A minibinder against an HTH marR-type domain-containing protein

The binder covered a mostly helical surface of its target, an HTH marR-type domain-containing protein, where alanines and leucines lay among charged side chains. The 67-residue minibinder met this surface with its first and third helices.

Target sequence: MADINNSAKNSAGQAALSPDGGAEGAPGAAKAPVWDIIELLFFAYRDFVGDPDEVLAKYAFGRAHHRVLHFVNRNPGMKVADLLDILNITKQSLGRVLKQLVDQGFVEQKEGEQDRRQRLLYVTAKGEALSLKLALLQTERIERAFGQLGPGSHDTARRFLTAMIDDDNREGVLRLMARADRVKRG

Starting binder: SSSSARMARELRRAIREHREELGERAYQQLLRQIDSVRARAGEMTEFEMMGAVNAVLEAFAQALFEQ

Structure prediction before any mutation:
């Protein structure tokens, strides 16, 4: 889709005259694409994932390191195979990122008790401190946005994002989140 | 509970979990700091609370990284 700019049909002076400005949202209608939601997802995500960048750069880390650190922190004892499934990246790419996190003291690997060739992943104290800092930065953006929207916005956003997950994946994602919430309860 | 209250609880748990690595002096100091923040939560806005939690988090990280 080389990003064929059908929105260019909206840019040649037409977007300013569109009565819907942001696409018709009626279900089941044979309508123009929902350009507003499509583009807002891109820009919101771009800015959201950028918040941790400066902190991560202190360790020569990038967004891949953040994602690995996040899920290991939320799921102590996670296997490498489980992480590959979540991140949908190559084993080689994960191996490189994981080595960097281990070498700088943010993640540790322990042998599995039943299979000593399995490596179980844990954050260190440094890894937890970094993960909490990154979560705080992202939470500040999210809370600022909810403050502009008022009561009920958190529930609505949660339901919308859940509905955007593929049906086949949704139950598994929700189970992963629920398990992580139970493990980290103090 | 609010996001800042949840963050404070998470930080407190992390401080307790890493007591041995922190050492007793740093552990007690950090625990007092986060418990003070939590005790004052009703006197702060959400963003003031987040800032207070962040200050303890910075101290926690510093105690770990200077070892």
């Amino acid at each position: 889709m080389a990003d064929i700019n059908n929105s260019a049909k909206n840019s040649a002076g037409q977007a300013a005259l569109s009565p819907d400005g942001g696409a018709e949202g009626a279900p089941g209608a044979a309508k123009a694409p929902v350009w507003d939601i499509i583009e807002l997802l891109f820009f919101a995500y771009r800015d959201f994932v950028g918040d941790p960048d400066e902190v991560l750069a202190k360790y020569a880390f990038g967004r891949a390191h953040h994602r690995v650190l996040h899920f290991v922190n939320r799921n102590p004892g996670m296997k490498v195979a489980d992480l590959l499934d979540i991140l949908n990246i190559t084993k080689q790419s994960l191996g490189r990122v994981l080595k960097q996190l281990v070498d700088q003291g943010f993640v540790e690997q322990k042998e599995g008790e039943q299979d000593r060739r399995q490596r179980l992943l844990y954050v260190t104290a440094k890894g937890e401190a970094l993960s909490l800092k990154l979560a705080l930065l992202q939470t500040e953006r999210i809370e600022r946005a909810f403050g502009q929207l008022g009561p009920g916005s958190h529930d609505t956003a949660r339901r919308f994002l859940t509905a955007m997950i593929d049906d086949d994946n949704r139950e598994g994602v929700l189970r992963l989140m629920a398990r992580a919430d139970r493990v980290k309860r103090g | 509970s609010s996001s800042s209250a949840r963050m404070a609880r998470e930080l407190r748990r992390a401080i307790r979990e890493h007591r041995e690595e922190l050492g007793e002096r740093a552990y007690q100091q950090l625990l007092r700091q986060i418990d003070s923040v939590r005790a004052r939560a009703g006197e702060m806005t959400e963003f003031e609370m987040m800032g207070a939690v962040n200050a303890v988090l910075e101290a926690f990280a510093q105690a770990l990284f200077e070892q």

All structures and all verdicts on binding were computed rather than measured. Each candidate was made from the incumbent, the best design up to that point, and compared with it.

The first candidate, L57G, was predicted to bind worse than the incumbent. On the binder's third helix, L57 had rested against target L132 and K133, and with glycine the complex could not be modelled reliably. Glycine offers no side chain and tends to loosen helices, and either effect could have mattered.

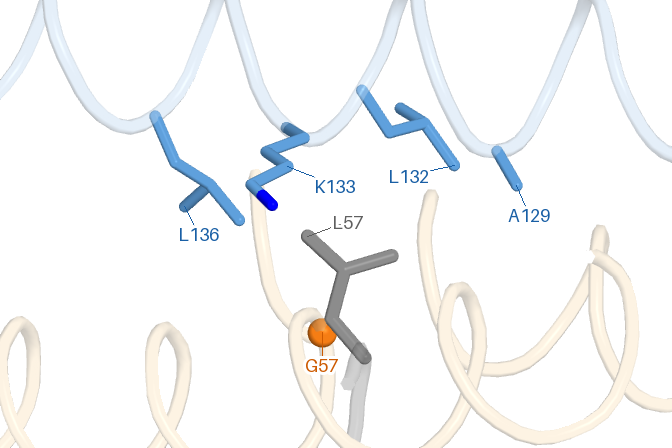
Binder edit L57G near target L132 and K133, with the old side chain gray, the new one orange and target residues blue. Here and below, any dashes link polar atoms that lie close in one sampled model; the description keeps to bonds found in a majority of the models.

With F65D applied, binding was expected to be maintained. Near the end of the third helix, F65 had lain against target F106 and K126, whereas aspartate only grazed K126. The aromatic contact seemed dispensable, but the edit brought no gain and was not kept.

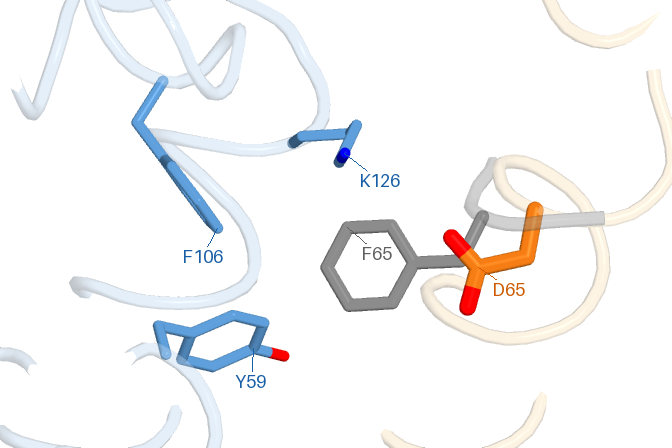
Binder edit F65D near target Y59, F106 and K126.

E21D did essentially nothing to predicted binding. The shorter acid, on the first helix, settled against target A125, which the glutamate had only brushed. That closer contact apparently counted for little, and the incumbent stayed.

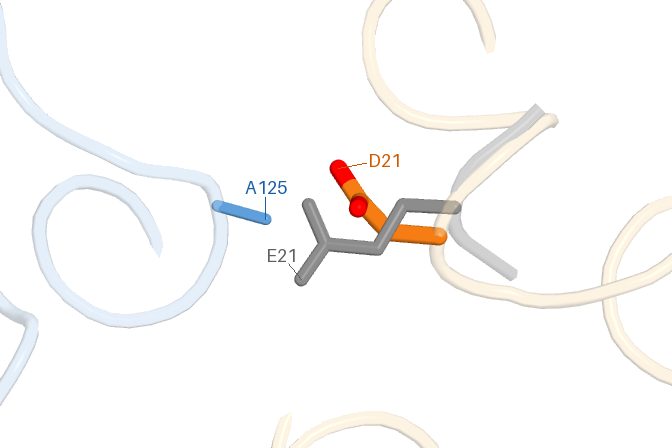
Binder edit E21D beside target A125.

As for L57E, the modelled binding was looser. The leucine's contacts with target L132 and K133 gave way to an uncertain placement of the binder. Glutamate might have paired with the lysine, but this result and the glycine one together suggested that the site needed nonpolar bulk.

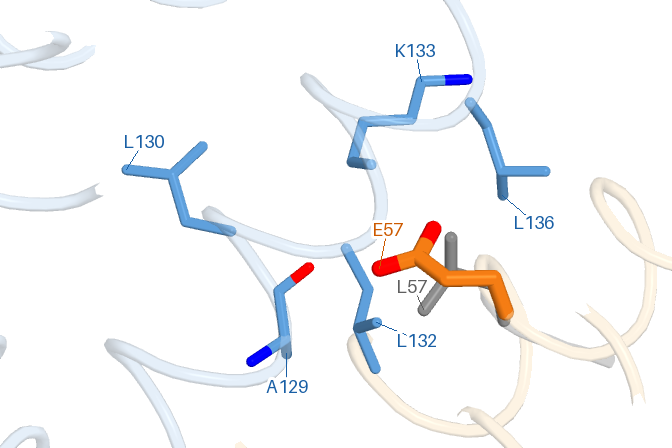
Binder edit L57E among target A129, L132, K133 and L136.

A61Q appeared to boost predicted binding and became the incumbent. The third-helix alanine had just reached target A129, while glutamine lightly touched Y59, L130 and K133 as well. Binder F65 also came to rest on target Y59. The longer side chain plausibly filled spare room, although none of its own contacts was close.

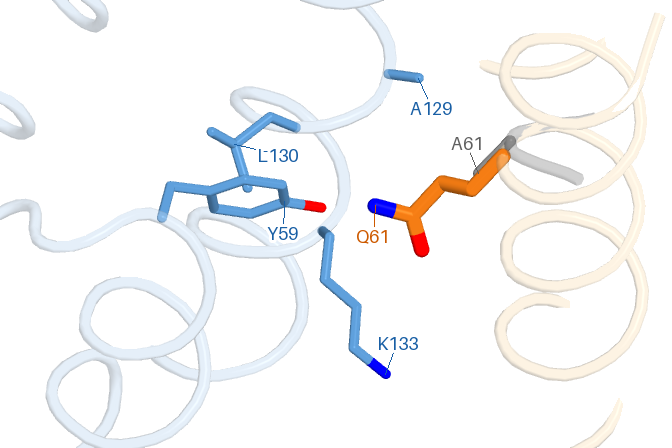
Binder edit A61Q with target Y59, A129, L130 and K133.

In the model, S3A probably left recognition of the target intact. At the start of the first helix, alanine kept the serine's contact with target E143 but could not make its hydrogen bond. That bond seemed to be worth little, perhaps because water could replace it. The edit was set aside.

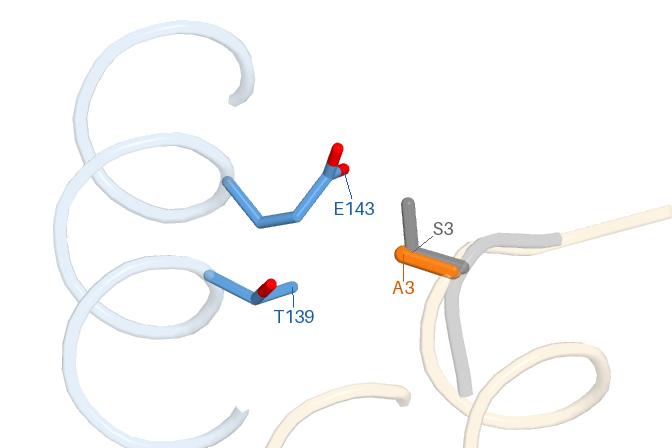
Binder edit S3A near target T139 and E143.

Next to the incumbent, the candidate combining L11W, R13P and A14E was predicted to bind far worse. On the first helix, L11 had skimmed target L132, R13 had formed a salt bridge with target E128, and A14 had sat against that same glutamate. No dependable arrangement emerged after the edits. A bulky tryptophan, a helix-breaking proline and an acid facing an acid were all suspects, and the blame could not be divided.

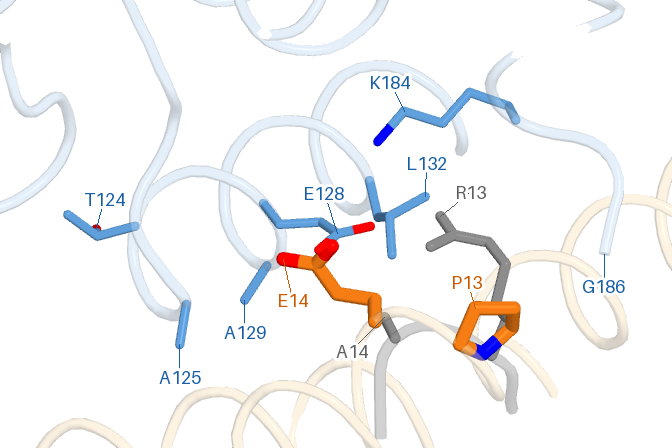
Binder edits R13P and A14E near target E128, L132 and K184, with the variant laid onto the earlier design's pose.

With R13Y alone, expected binding was reduced. The arginine had paired with target E128 and leaned on G186, though it also lay near the positive K184. Tyrosine made only glancing contact with E128 and K184. Losing the salt bridge probably outweighed any relief from repulsion.

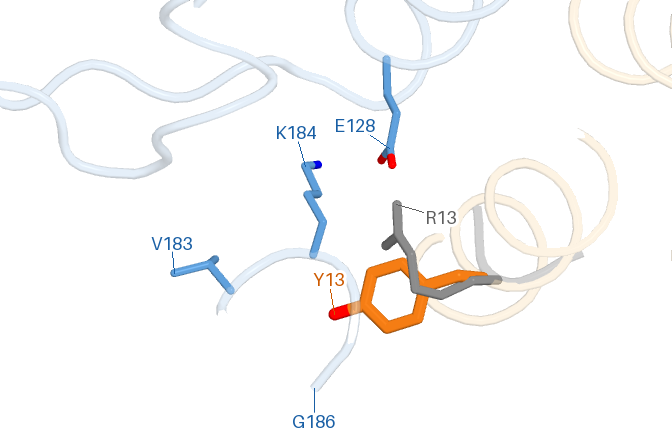
Binder edit R13Y near target E128, K184 and G186.

Together, E46Q, F60R and F65W cut predicted binding sharply. Along the third helix, E46 had been near the similarly charged target E143, F60 had covered target A129, and F65 had met target Y59, F106 and K126. The candidate could not be placed with any assurance. Swapping a nonpolar contact for a charge at binder position 60 was a plausible cause, but none of these edits was tested alone.

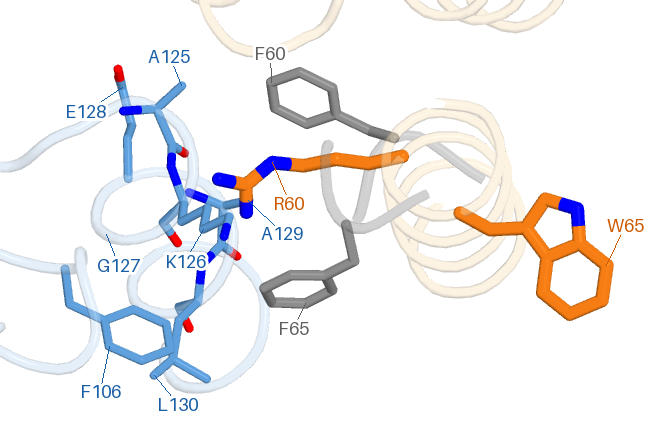
Binder edits F65W and F60R near target F106, K126 and A129, with the variant laid onto the earlier design's pose.

For E21L, F47L and L64F combined, the computed binding was looser. Leucine at binder position 21 brushed target A125 much as glutamate had. On the third helix, L47 found no lasting partner where F47 had lain against target R144, and F64 kept target A125 but lost K126. New contacts from binder V53 to target L136 and from binder Q61 to target A129 evidently did not compensate.

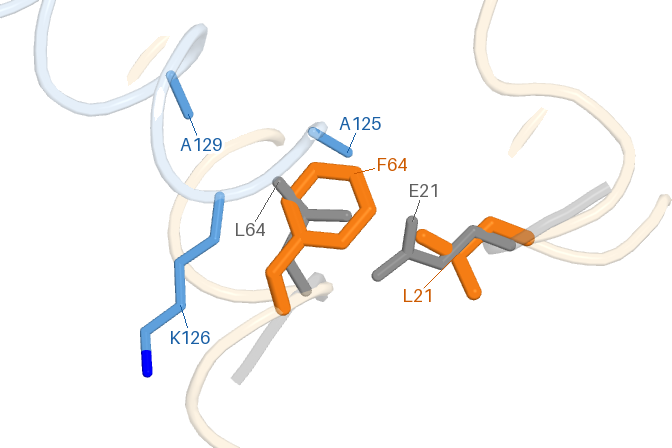
Binder edits L64F and E21L near target A125, K126 and A129.

A14K appeared to compromise predicted binding severely. The alanine had fitted against target E128, and with lysine the binder's position became uncertain. An opposite charge looked attractive on paper, but the helices may have been too close here for a long side chain, which would also fit the earlier candidate containing A14E.

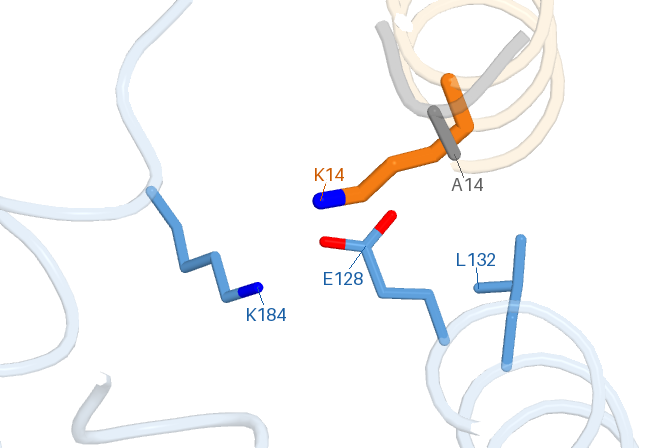
Binder edit A14K near target E128, L132 and K184.

According to the model, L64F on its own greatly impaired recognition of the target. The ring again touched target A125 without the leucine's contact to K126, and binder F65 lost target F106. A rigid aromatic probably fitted this spot poorly. The contacts did not explain why the penalty was larger than in the triple edit.

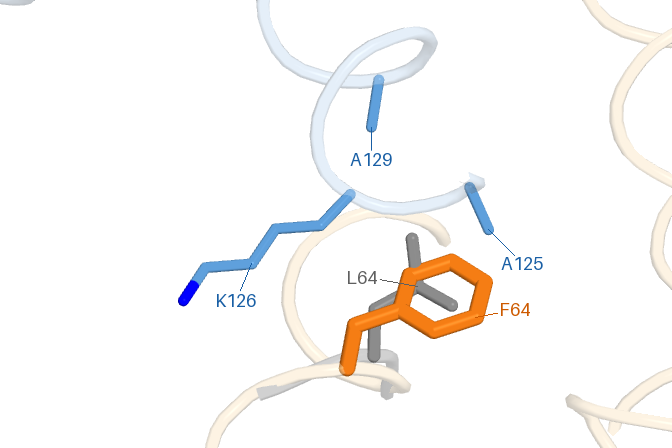
Binder edit L64F against target A125, K126 and A129.

Compared with the incumbent, E17R was predicted to bind better, and it took over. On the first helix, E17 had placed a negative charge near target E128, and arginine turned that repulsion into a salt bridge. Binder R13 gave up its own bridge to E128 and no longer lay close to the charge of target K184. The gain therefore probably came from removing unfavorable charge pairs while keeping a partner for E128.

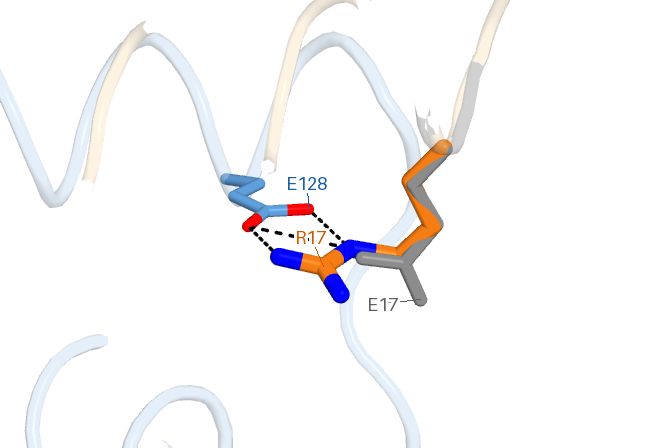
Binder edit E17R beside target E128.

With M7Q applied, modelled binding was reduced. The first-helix methionine had lain against target L136. Glutamine kept that contact and added target T139, including a hydrogen bond. The extra bond presumably did not repay the cost of taking an amide out of water and setting it against a leucine.

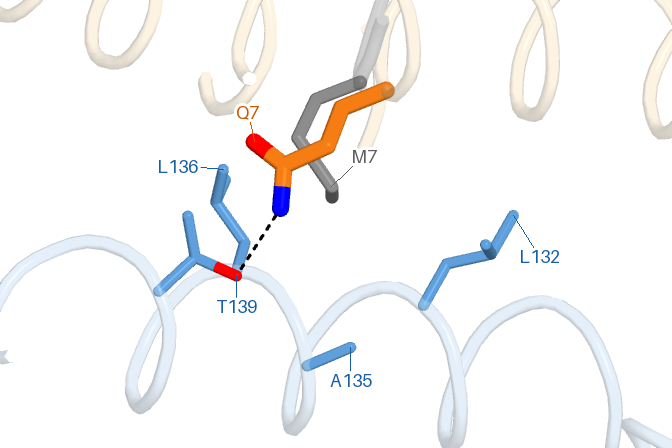
Binder edit M7Q near target L132, A135, L136 and T139.

The combined effect of S3A, E10I and L57I was to improve predicted binding, and all three were kept. Binder A3 again touched target E143 without a hydrogen bond. On the first helix, I10 grazed target L132, as E10 had, but no longer reached K184. Binder I57 retained target L132 and K133 and exchanged A129 for L136. Since S3A had been neutral earlier, the isoleucines were the likelier source of the gain, though neither was tested separately.

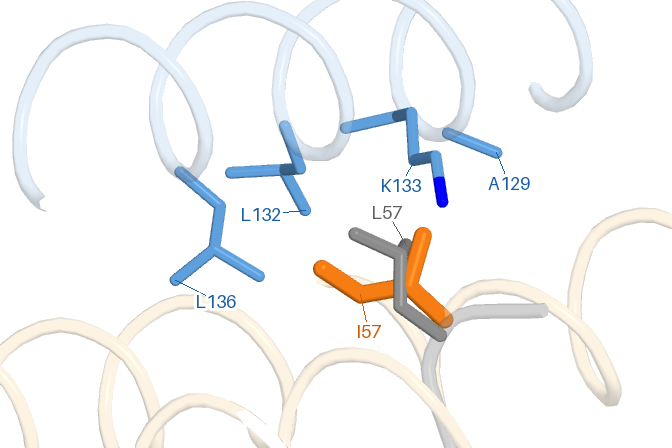
Binder edit L57I among target A129, L132, K133 and L136.

That candidate was the best overall. It carried S3A, E10I, E17R, L57I and A61Q, and was predicted to bind far better than the starting design, with a confidently modelled interface.

Final binder: SSASARMARILRRAIRRHREELGERAYQQLLRQIDSVRARAGEMTEFEMMGAVNAVIEAFQQALFEQ

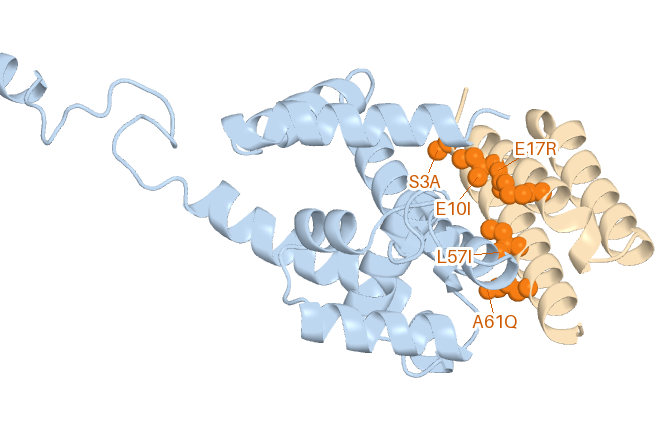
The whole final complex, with the target pale blue, the binder pale orange and side chains that differ from the start as orange spheres.

The predictions favored nonpolar cover for the target's L132, K133 and L136, with leucine or isoleucine at binder position 57 and methionine at 7. Around target A125 to A129, they favored a small alanine at binder position 14, leucine at 64 and an arginine to pair with E128, best supplied from 17. Glutamine did better than alanine at binder position 61, while positions 3, 21 and 65 tolerated the single edits tried. Binder F47, M50 and F60 made nonpolar contacts, and H18, N54 and E58 polar ones, but their individual worth was not established. The changes to avoid, on these predictions, were glycine or an acid at binder position 57, glutamine at 7, tyrosine in place of an arginine bridging to target E128, an acid at 17, and greater bulk at 14 or 64.